Mutating a nanobody against an antitoxin VbhA domain-containing protein

The target is an antitoxin VbhA domain-containing protein: MAYEPCRYAQRWPELFESLDDDQKQRVSDALANNRLEGWEPQRDDVADLADREAGRIDTAEYIRRTMSKVTGGDPV

The starting nanobody, numbered sequentially along its chain: EVQLVESGGGLVQAGGSLRLSCAASGSISGINIHGWYRQAPGKQRVVVASILNDGEAVYSNSVKGRFTISRDNAKNTVYLQMNSLKPEDTAVYYCWLLFFGTSQYWGQGTQVTVSS

The predicted pose of the binder on its target:
Amino acid sequence: MAYEPCRYAQRWPELFESLDDDQKQRVSDALANNRLEGWEPQRDDVADLADREAGRIDTAEYIRRTMSKVTGGDPV
Amino acid sequence: EVQLVESGGGLVQAGGSLRLSCAASGSISGINIHGWYRQAPGKQRVVVASILNDGEAVYSNSVKGRFTISRDNAKNTVYLQMNSLKPEDTAVYYCWLLFFGTSQYWGQGTQVTVSS
Repeated sequence: MAYEPCRYAQRWPELFESLDDDQKQRVSDALANNRLEGWEPQRDDVADLADREAGRIDTAEYIRRTMSKVTGGDPV
Repeated sequence: EVQLVESGGGLVQAGGSLRLSCAASGSISGINIHGWYRQAPGKQRVVVASILNDGEAVYSNSVKGRFTISRDNAKNTVYLQMNSLKPEDTAVYYCWLLFFGTSQYWGQGTQVTVSS
């Protein structure tokens, strides 16, 4: 199936630039499935997903960055 | 809305094992991080183990080699197998779900007490 850009890829195309089509599709699918009442991903949330998908950060670093946003910057 | 329910805590002698479970009710999909935190009396809540939706896990140094986190996505349940328990593992253990950035949920906590 051909890759179809999600609304976040349309809004921040630079974050997806380094990804191949399979990687773009995986990030887009994750974003499409991530819906909670009252929550919308911000640019840095999308950037962290793209960074992990590209291999620029590993899973431990992705988790650390995500938890830092919730804990107010404290390492966990 | 997601609710988290922990089970499996209790009293165990040092060297023993316990298995904690955390069942999530409600809809969970996409990128999420499940985990276990613990809070000893008078201390801050600290991370024990985390697991991403694809099954990759990260452990604090104090539990590496002794604890194993796992998840069953079909049941929306995460587990913490705790082996070689020590008195310093005594704490309230909290199940935790972080859903994509700032959305987080906490369970009520389950007491684990390790006697010498």

All structures and binding changes here are computed from predicted interfaces, not measured.

The first candidate makes I31S in CDR1 and F99M in CDR3 of a starting nanobody that cannot be placed reliably on the target. Predicted affinity is essentially unchanged, so the starting design remains the parent. Ser31 lies against target Ala30 and Met99 against target Leu36, with no evident benefit.

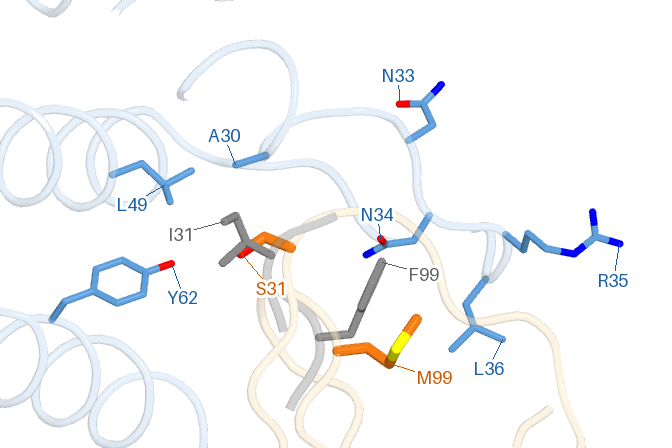
I31S and F99M near target Ala30 and Leu36, with old side chains gray, new ones orange and target residues blue. The close-ups each come from a single predicted structure, whose polar contacts are dashed; the description keeps to bonds found in a majority of the models.

From the same uncertain start come G30R, I31A and F100M. Predicted affinity increases, making this the parent. Arg30 hydrogen-bonds to the backbone of target Arg35, and Ala31 grazes target Asn34. Met100 settles among target Ala30, Asn34, Arg35, Trp39 and Leu49, with a backbone hydrogen bond to Asn34. Flexible methionine may fit this mixed surface well, though its contribution is not isolated.

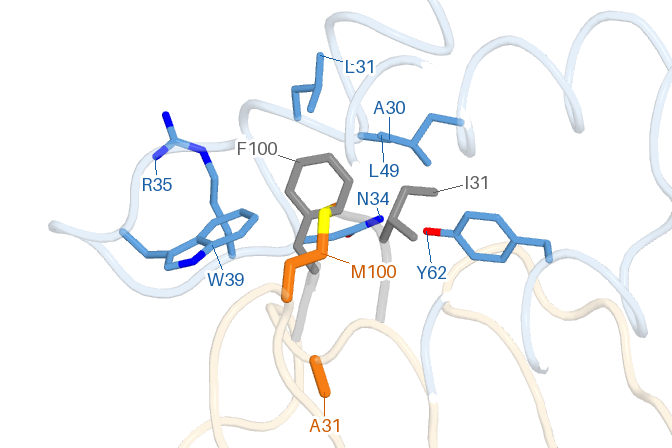
F100M and I31A with target Ala30, Asn34, Arg35, Trp39 and Leu49.

D54L and E56Y replace two CDR2 acids that both form salt bridges with target Arg52, Glu56 also hydrogen-bonding to target Thr59. This is a far better predicted binder and becomes the parent. Leu54 packs against target Arg26, Leu49 and Arg52, while Tyr56 covers target Arg52, Glu53 and Thr59 and hydrogen-bonds to Glu53. Burying the aliphatic parts of these side chains probably pays more than pairing charges.

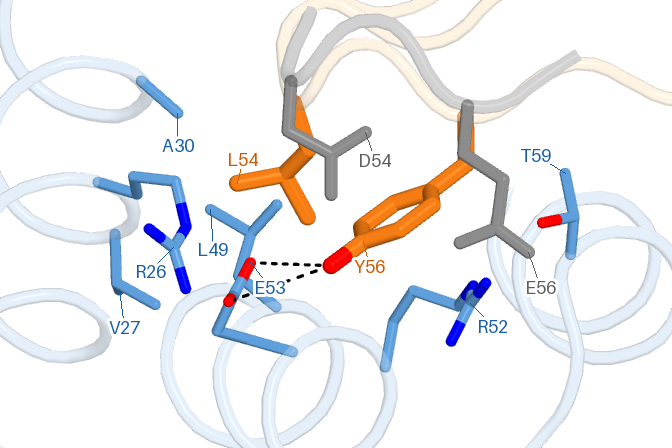
D54L and E56Y with target Arg26, Leu49, Arg52, Glu53 and Thr59, the old binder laid onto the new pose.

Next, A57L changes an alanine that grazes target Thr59, and W96L a tryptophan resting on target Met67. Predicted affinity decreases sharply. The leucines keep those partners, but binder Asn32 and Ile33 lose their packing against target Tyr62. Tryptophan's bulk may support the surrounding loops, or leucine may disturb CDR2.

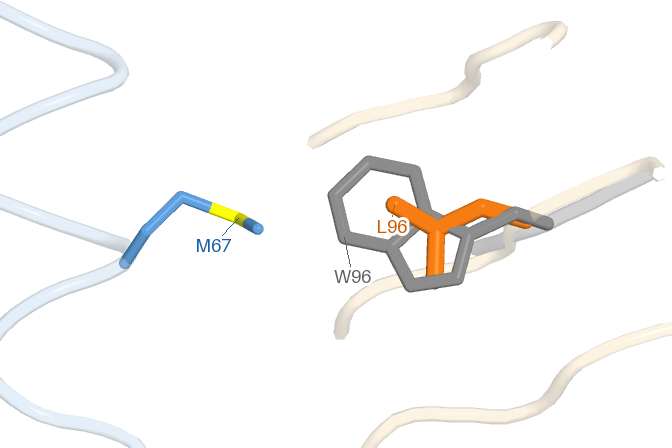
W96L beside target Met67.

Y56N and A57T remove the ring spanning target Arg52, Glu53 and Thr59 and alter its neighbor. The result is a much poorer predicted binder. Asn56 reaches only Thr59, and Thr57 stays peripheral, so the loss of tyrosine's packing and hydrogen bond is the likely cause.

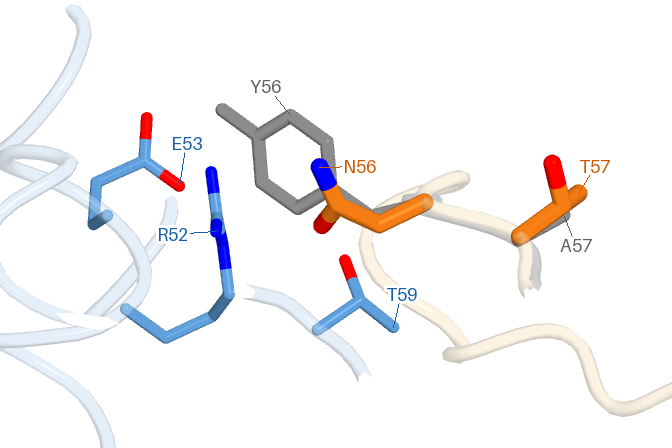
Y56N and A57T with target Arg52, Glu53 and Thr59.

R30G and L54D restore two starting residues, replacing an arginine on target Asn33 and the leucine on target Arg26, Leu49 and Arg52. Predicted affinity decreases greatly, and no dependable pose remains. At least one of the two side chains seems to help seat the nanobody.

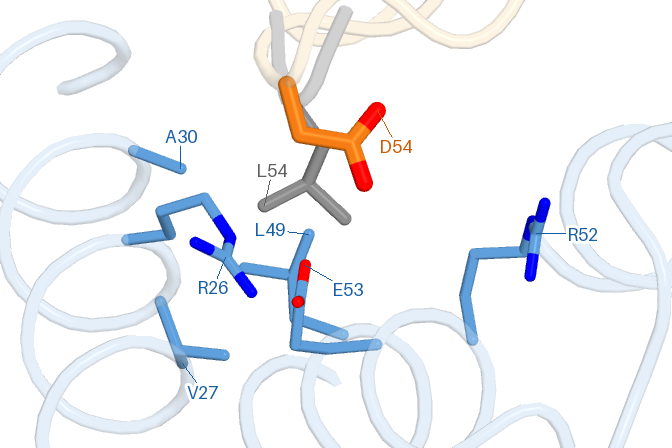
L54D near target Arg26, Leu49 and Arg52, the candidate laid onto the parent's pose.

In the parent, Val58 touches target Thr59, and Thr102 touches target Lys69 and Val70. With V58T and T102G, predicted affinity increases, and both mutations are carried forward. Thr58 stays on Thr59, which binder Tyr56 no longer packs against, and Gly102 only skims Val70. These contacts do not explain the gain.

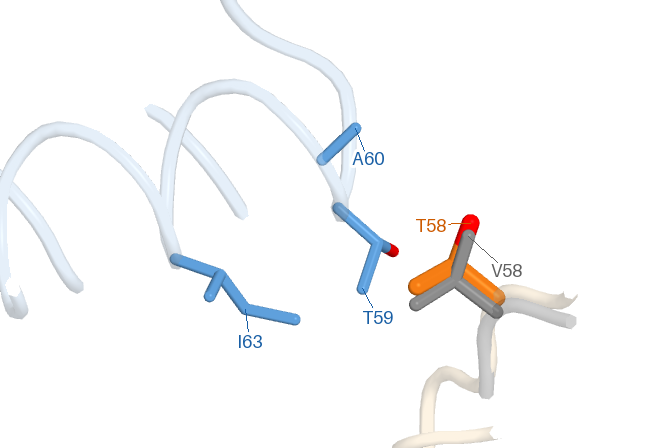
V58T with target Thr59, Ala60 and Ile63.

N32M replaces an asparagine that packs against and hydrogen-bonds to target Tyr62, while N53S shortens one lying on target Ala30. This candidate is a poorer predicted binder. Both new side chains make only glancing contacts, and binder Met100 leaves target Leu49, suggesting a looser fit.

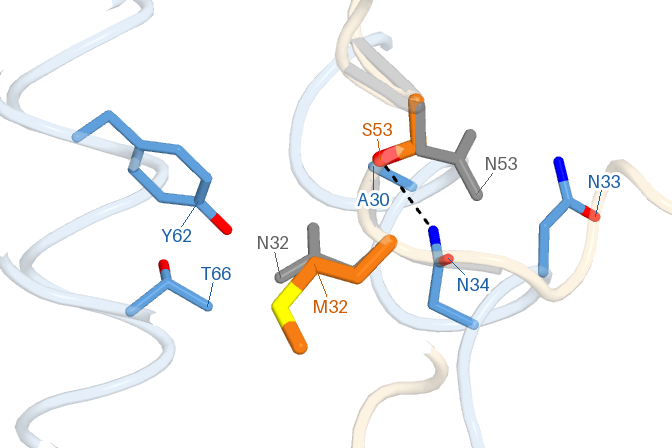
N32M and N53S near target Ala30, Asn34 and Tyr62.

Another candidate pairs N32M, again at the Tyr62 contact, with G101N, at a glycine that brushes target Trp39. Predicted affinity decreases. Met32 now packs among target Ala30, Asn34, Leu49 and Tyr62, and Asn101 against target Leu36 and Trp39. Here the added packing may not repay the lost hydrogen bond, and binder Met100 again leaves Leu49.

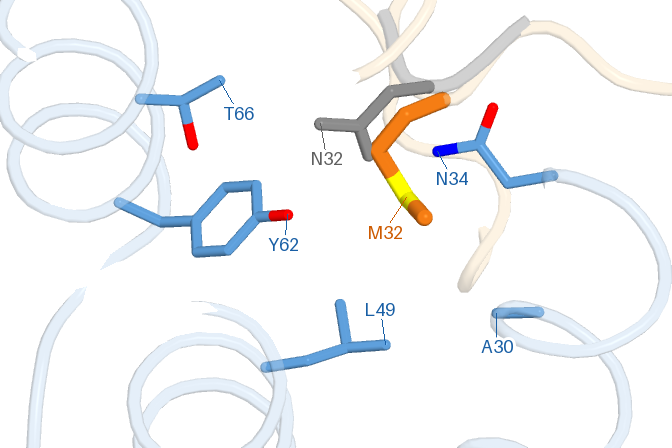
N32M with target Ala30, Asn34, Leu49 and Tyr62.

S29A and S103R change two serines, the first just reaching target Asn33 and the second lacking a steady partner. Predicted affinity holds level, and the parent stays. Ala29 makes a backbone hydrogen bond to Asn33 and Arg103 a salt bridge with target Glu37, both perhaps too exposed to water to add much.

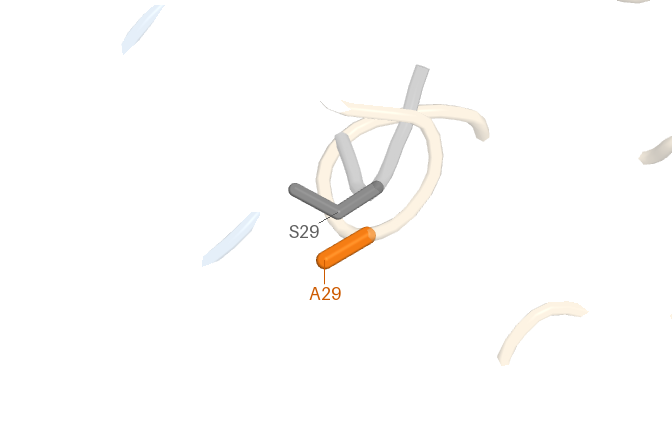
S29A, with no target residue close enough to draw.

R30G, N53D and Y56E come together. In this parent Arg30 forms a salt bridge with target Glu37, Asn53 rests on target Ala30, and Tyr56 engages target Arg52 and Glu53. The candidate is a far poorer predicted binder and cannot be placed with confidence. Removing two large side chains while adding acids to CDR2 plausibly costs both packing and electrostatics.

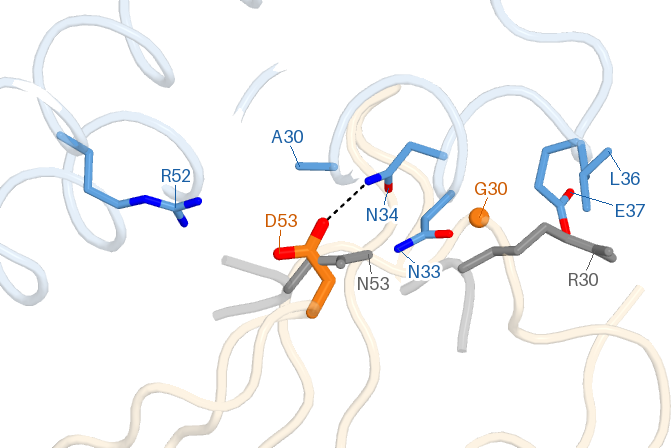
R30G and N53D with target Ala30, Asn33, Leu36 and Glu37.

L52I, at a leucine touching target Arg52, Thr59, Tyr62 and Ile63, is combined with N53S and G101N, beside target Ala30 and Trp39 respectively. Predicted affinity increases, giving a new parent. Ile52 keeps all but the Arg52 contact, Ser53 hydrogen-bonds to target Asn34, and Asn101 lies on target Leu36 and Trp39. Binder Leu54 and Tyr56 also gain packing, so CDR2 may sit more snugly. N53S and G101N each fared worse alongside N32M, which casts suspicion on that methionine.

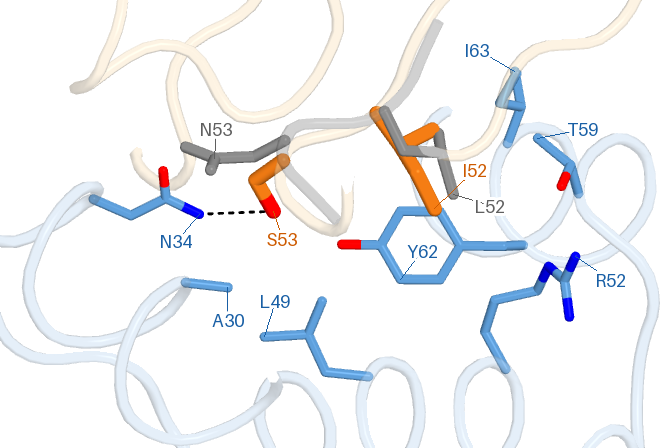
L52I and N53S with target Asn34, Arg52, Thr59, Tyr62 and Ile63.

Binder Leu54 now sits among target Arg26, Val27, Ala30, Leu49, Arg52 and Glu53, and Thr58 on target Thr59. L54K with T58Y gives a much poorer predicted binder. The pose shifts, Lys54 pairs with target Asp29, and Tyr58 hardly reaches Thr59. A charge probably fits poorly where leucine was buried.

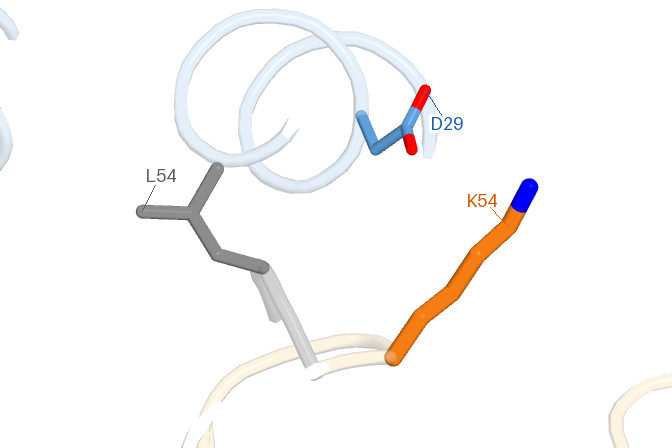
L54K with target Asp29, the old binder laid onto the new pose.

S29G and S50T alter light contacts with target Asn33, Asn34 and Ile63, while Y56D replaces the ring that covers target Arg52 and Thr59 and bonds to Glu53. Predicted affinity decreases steeply. Gly29 and Thr50 remain marginal, and Asp56 forms a salt bridge with Arg52, apparently a poor substitute for tyrosine's interactions.

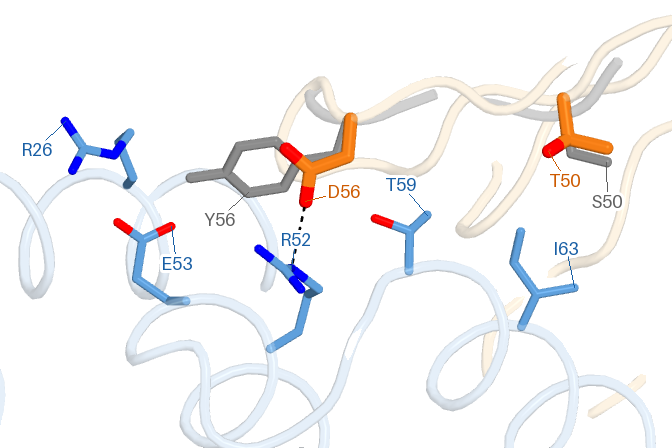
Y56D and S50T with target Arg52, Glu53, Thr59 and Ile63.

S29A and T58A trim the serine near target Asn33 and Asn34 and the threonine on target Thr59. There is no appreciable change in predicted affinity, and neither is kept. The alanines preserve the same contacts, suggesting that neither hydroxyl matters much.

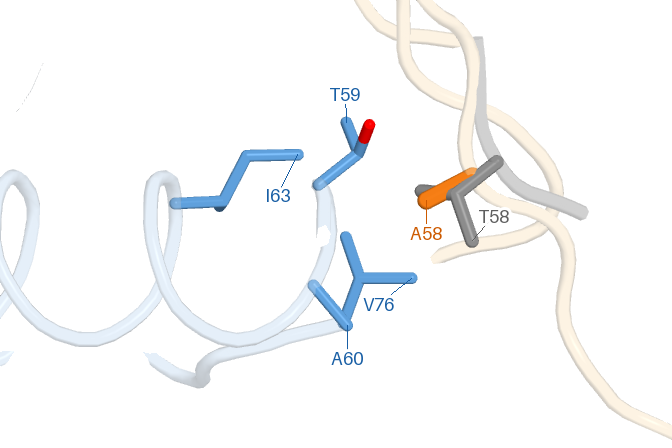
T58A with target Thr59, Ala60 and Ile63.

A31I and Q104L change residues that skim target Asn34 and the Val70 region respectively, and Y56E revisits the tyrosine over target Arg52. This is a far poorer predicted binder. Glu56 pairs with Arg52 and hydrogen-bonds to target Thr59, and Leu104 meets Val70, but Ile31 finds no steady partner and binder Ser53 loses its hydrogen bond. Losing the tyrosine is again the likeliest cost.

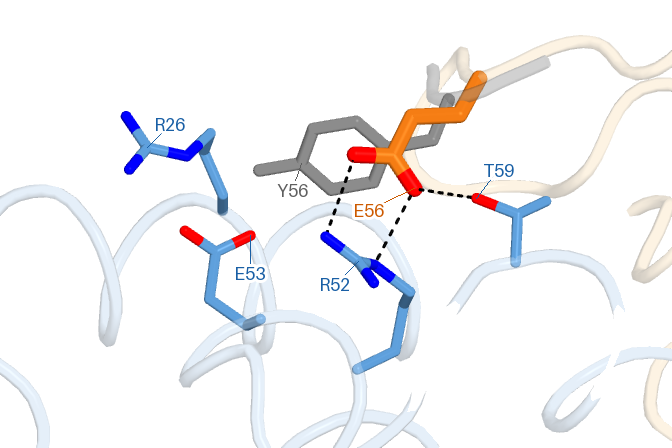
Y56E with target Arg26, Arg52, Glu53 and Thr59.

N32M, at the hydrogen bond to target Tyr62, now accompanies F99Y, at a ring lying on target Leu36. Predicted affinity stays about the same, and the parent is retained. Met32 contacts target Asn34 and Thr66, and Tyr99 stays on Leu36. Gains elsewhere, including a hydrogen bond from binder Arg30 to the target Arg35 backbone, may offset the loss at Tyr62.

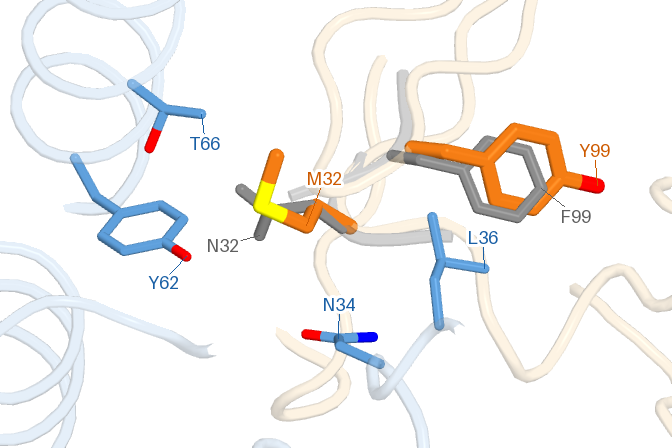
N32M and F99Y with target Asn34, Leu36, Tyr62 and Thr66.

F99I and N101T change two CDR3 residues on target Leu36, the second also touching target Trp39. Predicted affinity decreases. Ile99 still meets Leu36, but Thr101 keeps only Trp39, and binder Asn32 loses packing against target Tyr62. The beta-branched pair may cover this patch less well.

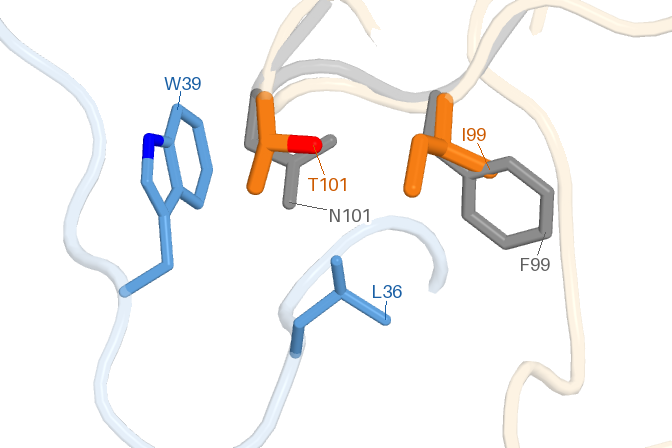
N101T and F99I with target Leu36 and Trp39.

The best design overall is the parent established by L52I, N53S and G101N, which also carries G30R, I31A, D54L, E56Y, V58T, F100M and T102G. It is a far better predicted binder than the start, with a confidently modelled interface.

Its sequence is: EVQLVESGGGLVQAGGSLRLSCAASGSISRANIHGWYRQAPGKQRVVVASIISLGYATYSNSVKGRFTISRDNAKNTVYLQMNSLKPEDTAVYYCWLLFMNGSQYWGQGTQVTVSS

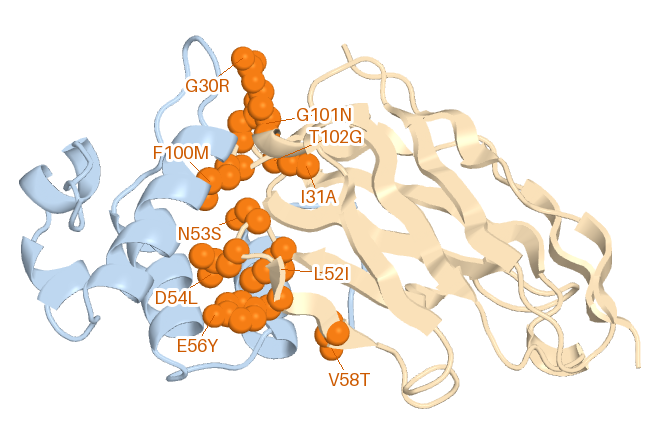
The final complex, with the target pale blue, the binder pale orange and side chains that differ from the start as orange spheres.

The predictions chiefly favor an aliphatic residue at binder position 54, leucine among target Val27, Ala30, Leu49 and Arg52, and a hydrogen-bonding aromatic at 56, tyrosine over target Arg52 and bonded to Glu53. Since mutations always came in groups, individual roles are inferred. Binder Ile33, Ile52 and Trp96 supply hydrophobic packing along the target helix from Thr59 to Met67, while the small polar Asn32 and Ser53 hydrogen-bond to target Tyr62 and Asn34. Around target Leu36 and Trp39, the favored binder combination is Arg30, an aromatic at 99, flexible Met100 and Asn101. Binder positions 29 and 58 tolerate alanine.

The predictions argue against either charge at 54, an acid or asparagine at 56 and, less certainly, glycine at 30 or leucine at 96. Above all, they favor keeping the CDR2 packing over exchanging it for salt bridges, however inviting target Arg52 looks as a partner for an acid.